Side-chain swaps in a minibinder against a DUF3658 domain-containing protein

The target was a DUF3658 domain-containing protein from Gammaproteobacteria.

Target sequence: MDQSGRNDTMTIDSDEDRLPDAEELKLIAALSEARIRAIAAALLAAASADWRKLAFLVAHAMTGPARARGIPDVYYAERVHQLIAKGVLEARGNLSRMRYCKVRLSEQLRSSRIQT

Starting minibinder sequence: SNEEELEALLKELGELIDEIEASKAPVTPEELERVKELMSEIISVLGVKDEALDALMKKLNAMDSISKNDLDDSYGFFSVVVRAIRKANQ

The predicted pose of the binder on its target:
């Protein structure tokens, strides 16, 4: 019985984090600014003060009214990376692998308002 | 609509996984059965046919117990859901 780190999900795993193909790149290039903002808002709305899987945020955005036909999951993950770069979300884990990344609202958004 | 149903199912699954992860206790039989139900309903509403997804669901449905790591990390259930959604959106 050889159990060395492999299991029955290997075929599904090989399709994880797949880069966009040529057709998908064309659709991404055609996204309006309004659609891009709507996708980002849907991703942010799925986050919370507690750690949550990046994949959950992506699933939420891809099943709601902000979704765009034919736009792949890795594009939505890239939008989460941008929210992290802006300091809106915090990340834990391997940002390059959607399965192994968790996010939450940044400390600024989680804490009480700071008076200026 | 299917969109509204999917959002509700995904929200419930996400909340359930968050509760399981926040608890120090092992996954209960009730929690495991609810995960099985939610995953099955999501796949049904999506309407995708996929051999690898079917094999995963058979393994999940046959389990009497599961560790928290197996639920989230080893099987990648949210990643499976995302890939099913990608397939459905094509």
């Amino acid at each position: 019985m050889d159990q060395s780190g492999r299991n029955d999900t290997m075929t599904i795993d090989s399709d994880e984090d797949r880069l966009p193909d040529a057709e998908e790149l064309k659709l991404i290039a055609a996204l309006s600014e309004a659609r891009i903002r709507a996708i980002a808002a849907a991703l942010l709305a799925a986050a919370s003060a507690d750690w949550r899987k990046l994949a959950f945020l992506v699933a939420h955005a891809m099943t709601g009214p902000a979704r765009a036909r034919g736009i792949p999951d890795v594009y939505y993950a890239e939008r989460v990376h941008q929210l992290i770069a802006k300091g809106v979300l915090e990340a834990r884990g391997n940002l390059s692998r959607m399965r192994y990344c968790k996010v939450r609202l940044s400390e600024q958004l989680r804490s009480s308002r700071i008076q200026t | 609509s299917n969109e509204e149903e999917l959002e509700a199912l995904l929200k419930e699954l996400g909340e359930l996984i968050d509760e399981i992860e926040a608890s120090k206790a092992p996954v209960t039989p009730e929690e495991l059965e609810r995960v099985k139900e939610l995953m099955s309903e999501i796949i049904s509403v999506l309407g995708v046919k996929d051999e690898a997804l079917d094999a995963l669901m058979k393994k999940l449905n046959a389990m009497d117990s599961i560790s928290k790591n197996d639920l989230d990390d080893s099987y990648g259930f949210f990643s499976v859901v995302v890939r099913a959604i990608r397939k459905a959106n094509q």

Every structure and outcome described here was computed rather than measured, so each effect on binding is at best a reasonable guess.

Trial 1. Asp72→Gln, in helix 4 of the binder, was predicted to destabilize the complex greatly relative to the parent sequence (the best design so far, here the starting one). Asp72 had only grazed the target's Lys53, yet with glutamine the binder could not be placed reliably. Opposite charges attract even without close packing, so losing a carboxylate near that lysine may have been the cause. The swap was dropped.

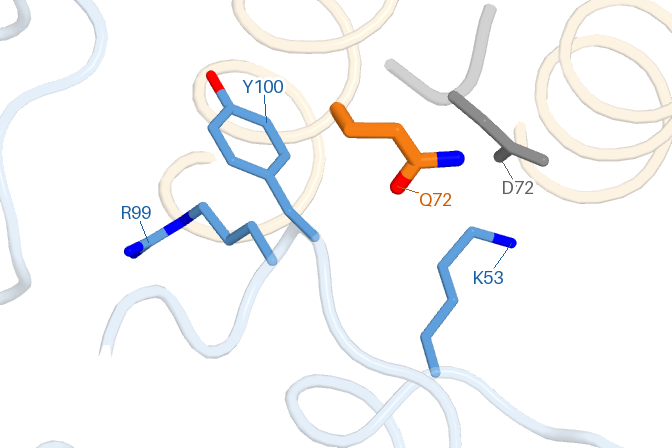
Asp72→Gln is shown near the target's Lys53, Arg99 and Tyr100, with the old side chain gray, the new one orange and target residues blue. In every panel, a dashed line is a polar contact in that particular model; the description keeps to bonds found in a majority of the models.

Trial 2. Arg86→Lys, near the end of helix 4, was far inferior by the score. Arginine had formed salt bridges with the target's Asp15 and Asp73 while lying close to its like-charged Arg18. Lysine kept all of these relationships and also packed against Asp73, but the binder shifted on the target. Positive charge alone was apparently insufficient, perhaps because arginine's broad guanidinium group offers a hydrogen-bonding geometry that an amine cannot copy. Arg86 stayed.

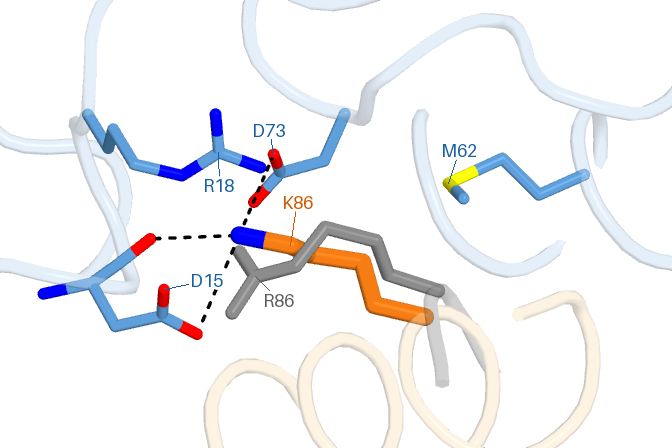
Arg86→Lys is shown with the target's Asp15, Arg18, Met62 and Asp73.

Trial 3. Ser74→Asn + Arg83→Glu, both in helix 4, brought a large predicted destabilization. Ser74 had lightly brushed the target's Arg99, whereas Arg83 had rested against the target's Ile12 and Asp15 and made a salt bridge with the latter. The variant had no dependable binding arrangement. An acid facing Asp15 would plausibly turn attraction into repulsion, although this trial could not separate the two swaps. Neither was kept.

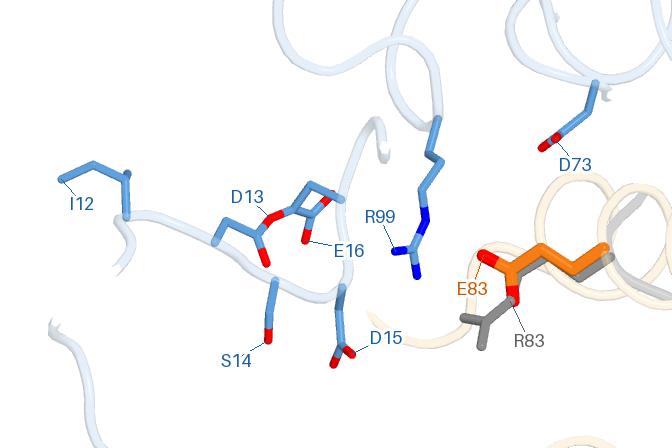
Arg83→Glu is shown with the target's Ile12 through Glu16, Asp73 and Arg99.

Trial 4. Glu21→Asp + Leu53→Lys was much inferior to the parent sequence by the score. Glu21, in helix 1, had made a salt bridge with the target's Lys102, while the binder's Leu53, in helix 3, had no consistent contact with the target. After the swaps, the binder's position was uncertain. Aspartate has a shorter reach than glutamate, and replacing leucine with a charged residue might disturb the binder's own packing. Either could have mattered, and both were discarded.

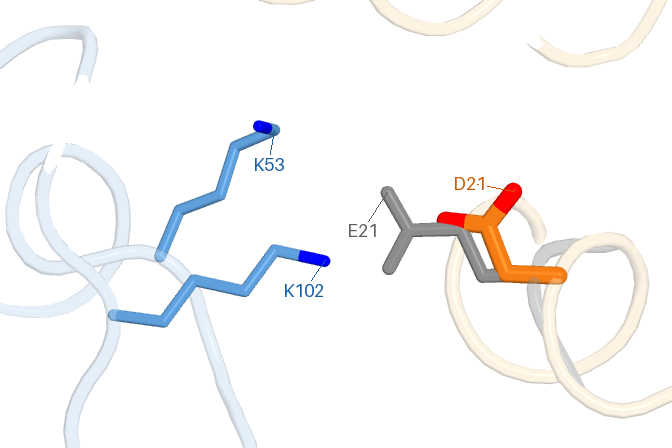
Glu21→Asp, overlaid on the parent's pose, is shown with the target's Lys53 and Lys102.

Trial 5. Lys11→Leu, in helix 1, was predicted to destabilize the complex severely. The lysine had made only glancing contact with the target's Phe56. Leucine might seem a natural neighbor for an aromatic ring, but no credible complex emerged. So faint a contact did not explain so large a loss, and Lys11 remained.

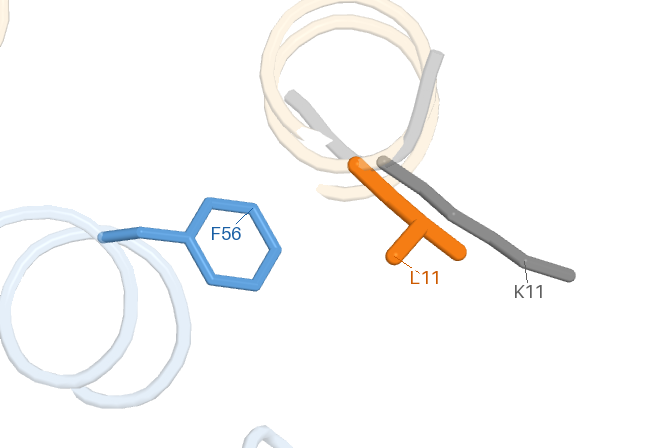
Lys11→Leu, overlaid on the parent's pose, is shown beside the target's Phe56.

Trial 6. Asn2→Leu + Ser74→Asn was inferior by the score. Position 2, at the start of helix 1, held no lasting target contact with either side chain, and Asn74 skimmed the target's Arg99 just as serine had. Elsewhere, the binder's Leu56 gained packing against the target's Thr11 and Ile12. These contacts did not account for the decline, a reminder that added contact need not mean a better design. The parent sequence was unchanged.

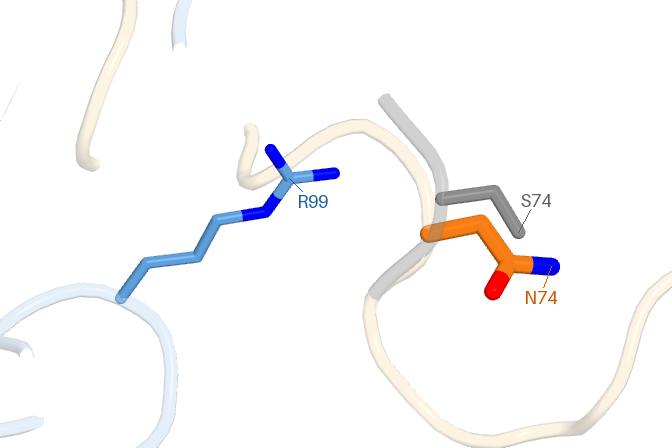
Ser74→Asn is shown beside the target's Arg99.

Trial 7. With Ile85→Val, in helix 4, the complex was predicted to be strongly destabilized. Isoleucine had lain against Ala59, Met62 and Thr63, a largely nonpolar patch on a target helix. Valine is also branched and hydrophobic and is just one carbon smaller, yet it left the binder without a well-defined placement. The patch may have needed isoleucine's extra reach. Ile85 was retained.

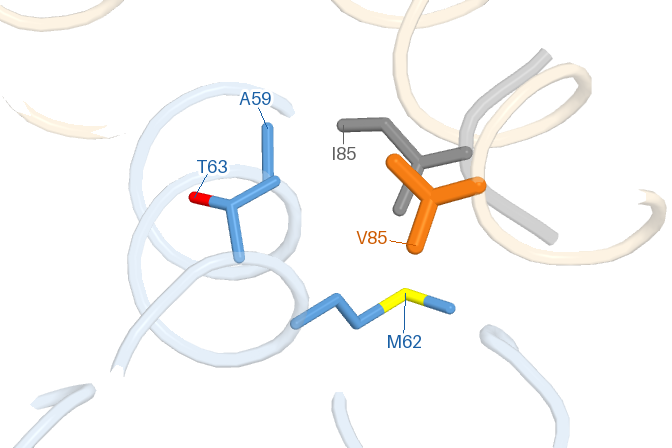
Ile85→Val is shown with the target's Ala59, Met62 and Thr63.

Trial 8. Glu21→Trp was far inferior by the score. It replaced the acid that had paired with the target's Lys102 with a large neutral ring, and the resulting complex was too uncertain for contacts to be read. Both the lost charge and the added bulk could have suited this basic part of the target poorly. The swap was rejected.

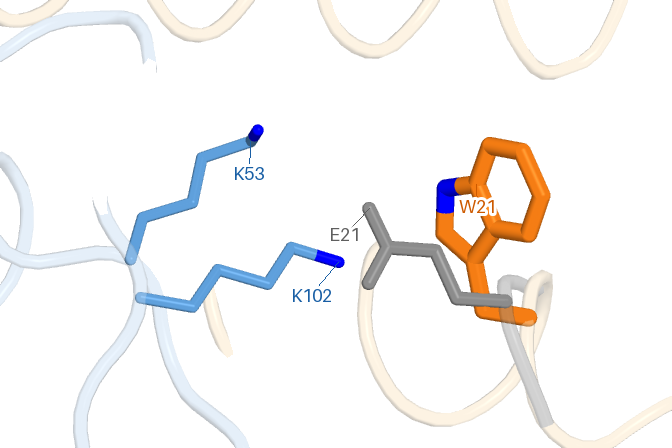
Glu21→Trp, overlaid on the parent's pose, is shown with the target's Lys53 and Lys102.

Trial 9. Ser79→Tyr, in helix 4, was predicted to stabilize the complex. The small serine had scarcely reached the target's Glu16, Ala55 and Arg99. Tyrosine packed against the target's Asp15, Met98 and Arg99 and hydrogen-bonded to its Asp17, suggesting that the ring filled space serine had left empty. Nearby, the binder's Ser74 gained a backbone hydrogen bond with target Arg99, and its Val82 met target Met62. The binder's Arg86 exchanged its salt bridge with target Asp15 for a hydrogen bond to the backbone of target Arg18, while its Ile85 lost contact with target Ala59. This variant became the parent sequence.

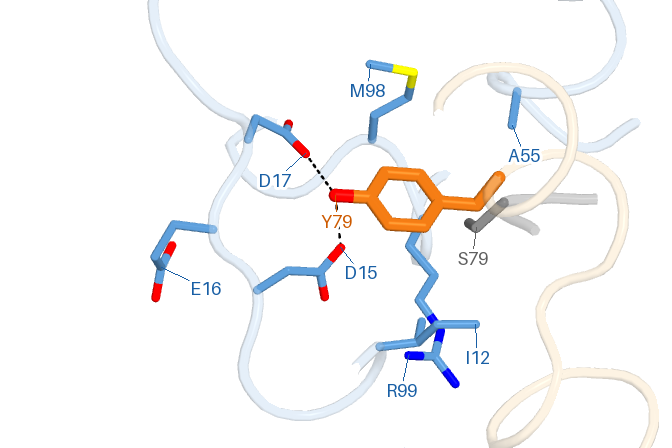
Ser79→Tyr is shown with target residues including Asp15, Asp17, Met98 and Arg99.

Trial 10. Lys59→Arg + Tyr79→Trp was, by the score, far inferior to the new parent sequence. Lys59, in helix 3, had been in marginal contact with the target's Asp8, whereas Tyr79 had supplied the packing and hydrogen bond just described. No trustworthy placement was found for the variant. Tryptophan may have been too large for the space, but a contribution from Arg59 could not be excluded. Both swaps were dropped.

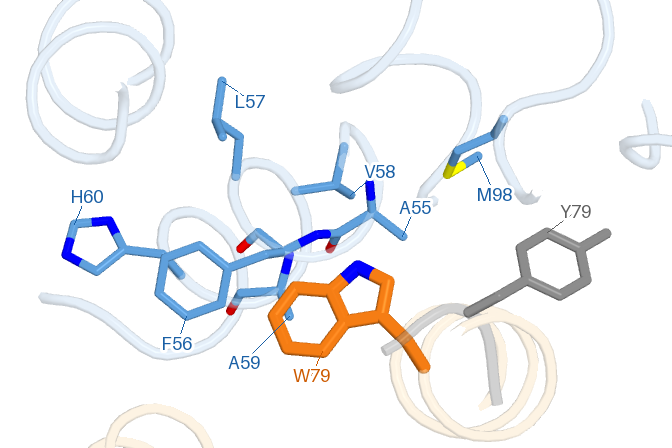
Tyr79→Trp, overlaid on the parent's pose, is shown with the target's Ala55 through His60 and Met98.

Trial 11. Leu10→Phe, in helix 1, was predicted to destabilize the complex greatly. Leucine had sat against the target's Ala59 and Thr63, and with phenylalanine the binding arrangement became unclear. Both side chains are hydrophobic, so the difficulty may have lain in fitting a larger, rigid ring into this particular parent sequence. The swap was not carried forward.

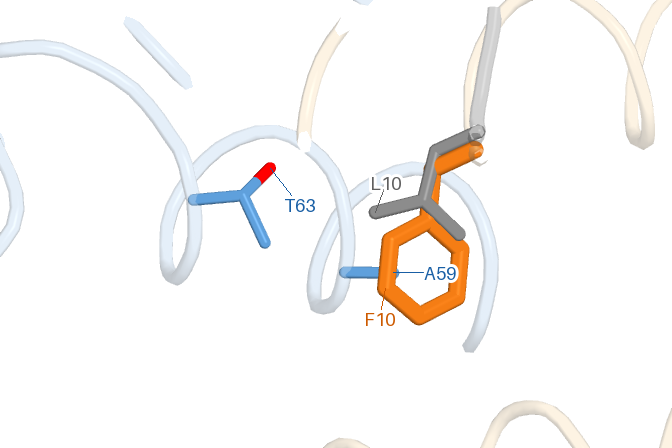
Leu10→Phe, overlaid on the parent's pose, is shown with the target's Ala59 and Thr63.

Trial 12. Val80→Tyr, in helix 4, proved much inferior by the score. Valine had only just reached the target's Ile12, and the variant did not settle convincingly on the target. Another large ring directly beside the binder's Tyr79 may have crowded the interface, since a light contact does not always mean there is room to grow. Val80 stayed.

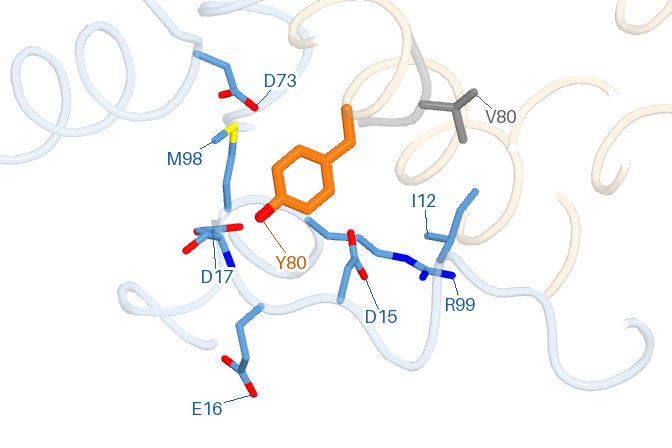
Val80→Tyr, overlaid on the parent's pose, is shown with target residues including Ile12, Asp15, Met98 and Arg99.

Trial 13. Val45→Ala, in helix 2, was superior by the score. Neither side chain touched the target consistently, and the contact changes appeared in helix 1. There the binder's Leu10 moved from the target's Ala59 to its Phe56, and the binder's Asp18 came against the target's Asp50 despite their shared negative charge. A smaller side chain might have let the binder's helices settle differently, but the contacts gave no clear reason for the gain. Ala45 joined Tyr79 in the parent sequence.

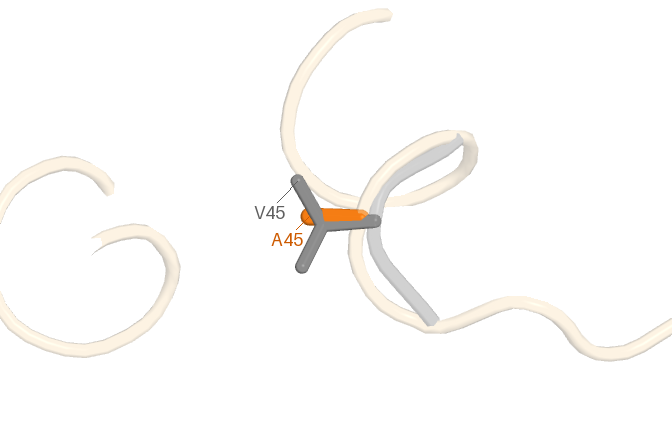
Val45→Ala is shown with the old binder overlaid on the new pose and no target residue near enough to draw.

Trial 14. Phe78→Val, in helix 4, led to a large predicted destabilization. The phenyl ring had packed against the target's Ala55 and Phe56, and without it the binder had no reliable placement. Valine was probably too short to cover that nonpolar surface, and its branching next to the backbone also suits a helix less well. Phe78 was kept.

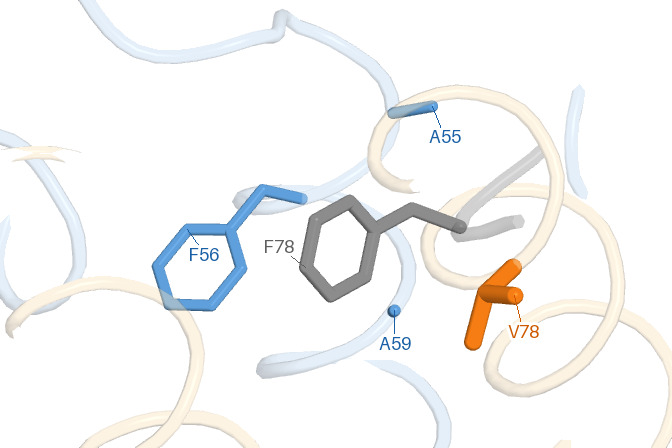
Phe78→Val, overlaid on the parent's pose, is shown with the target's Ala55, Phe56 and Ala59.

Trial 15. Tyr75→Gln + Gln90→Leu was far inferior by the score. Tyr75, in helix 4, had grazed the target's Lys53, and glutamine made no persistent contact. Leu90, at the binder's tail, packed against the target's Arg67, whereas glutamine had brushed its Arg18. The binder's Leu10 regained target Ala59, its Asp18 left target Asp50, and its Arg86 lost a hydrogen bond to the backbone of target Leu19. These wider changes may have outweighed the new packing, but neither swap could be singled out. Both were discarded.

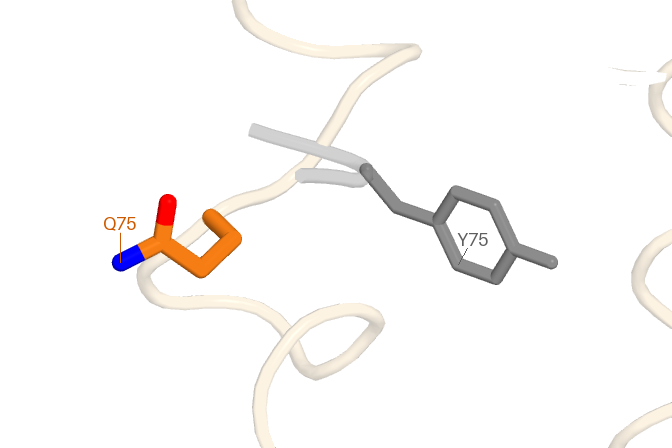
Tyr75→Gln is shown with the old binder overlaid on the new pose and no target residue within drawing range.

Trial 16. Arg86→Lys, now in the parent sequence carrying Ala45 and Tyr79, was again predicted to destabilize the complex severely. By this stage arginine formed salt bridges with the target's Glu24 and Asp73, lay against its Pro72, and hydrogen-bonded to its backbone at Arg18 and Leu19, despite Arg18's like charge. With lysine, the binder's position could not be established. This supported the inference that the site favored a guanidinium group, which can donate hydrogen bonds in several directions. Arg86 remained.

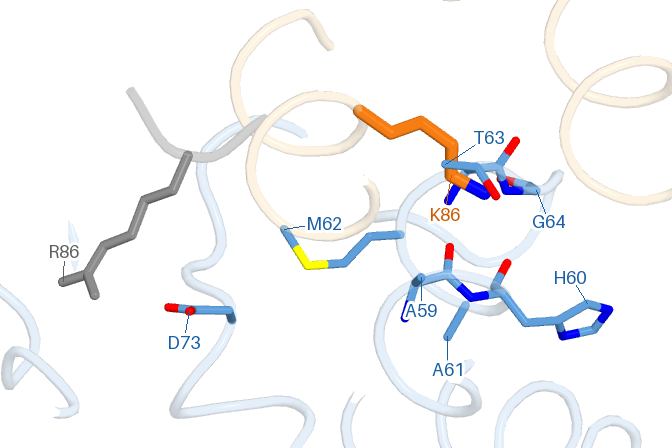
Arg86→Lys, overlaid on the parent's pose, is shown with the target's Ala59 through Gly64 and Asp73.

Trial 17. Glu21→Thr was much inferior by the score. The short, neutral threonine lost the salt bridge with the target's Lys102 and found no regular partner. The binder shifted, parting its Leu10 from target Phe56 and its Asp18 from target Asp50. Taken with the tryptophan result, and less cleanly the aspartate one, this suggested that a long acidic side chain helped position helix 1. Glu21 was retained.

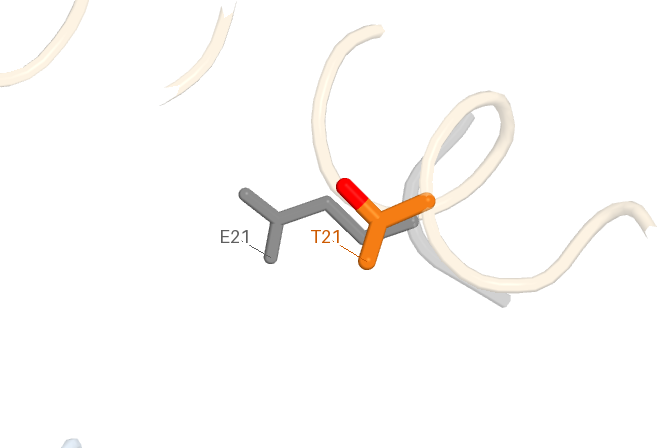
Glu21→Thr is shown with the old binder overlaid on the new pose and no target residue close enough to appear.

Trial 18. Leu10→Phe + Tyr79→Phe was predicted to stabilize the complex. Leu10 had packed only against the target's Phe56, whereas Phe10 spread across its Phe56, Ala59, His60 and Thr63. Phe79 preserved the packing against the target's Asp15, Met98 and Arg99 but gave up tyrosine's hydrogen bonds to Asp17 and the Asp15 backbone, implying that these were dispensable here. The binder's Leu46 gained contact with target Thr63, and its Glu21 lost the salt bridge with target Lys102, so that bridge may not have been glutamate's whole contribution. Leu10→Phe alone had been far inferior in trial 11, and Ala45, Phe79 or both may have helped accommodate the ring. Neither swap could be credited separately, and both were kept.

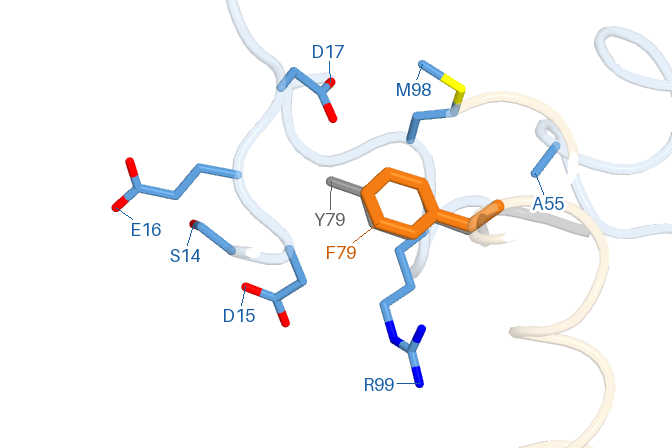
Tyr79→Phe is shown with target residues including Asp15, Asp17, Met98 and Arg99.

The best design overall carried Leu10→Phe + Val45→Ala + Ser79→Phe. It was far superior to the starting design by the score, and its interface was predicted with confidence.

Final minibinder sequence: SNEEELEALFKELGELIDEIEASKAPVTPEELERVKELMSEIISALGVKDEALDALMKKLNAMDSISKNDLDDSYGFFFVVVRAIRKANQ

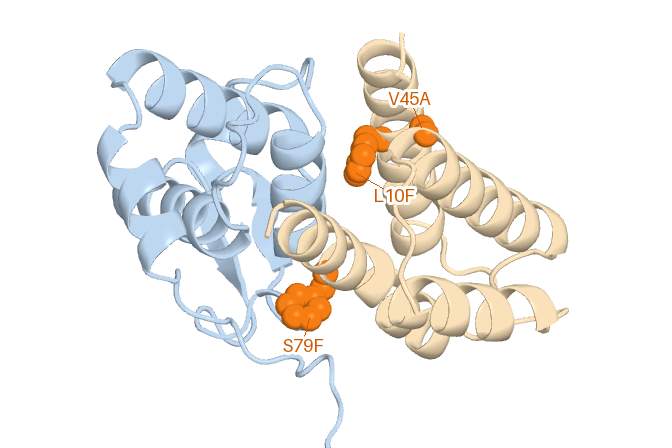
The whole final complex is shown with the target pale blue, the binder pale orange and the side chains that differ from the start as orange spheres.

The predictions favored a binder that covered the target's helix from Ala55 to Thr63 with hydrophobic side chains: Phe10 from helix 1, Leu46 from helix 2, and Phe78, Val82 and Ile85 from helix 4. At binder position 79 they favored a single aromatic ring, tyrosine or phenylalanine, against the target's Asp15, Met98 and Arg99. Alanine was preferred to valine at position 45, away from direct contact, and Phe10 was favored only in the company of Ala45 and Phe79.

Around this core, the predictions favored arginine at binder position 86, facing the target's Glu24, Asp73 and loop backbone. They also favored keeping the binder's Glu21 and Asp72, the latter ending in salt bridges with the target's Lys53 and Lys102. The changes to avoid in the binder were smaller side chains at 78 or 85, lysine at 86, neutral replacements at 21 or 72, leucine at 11 and tyrosine at 80. Tryptophan at 79, glutamate at 83 and glutamine at 75 were also suspect, though each was tried only alongside another swap.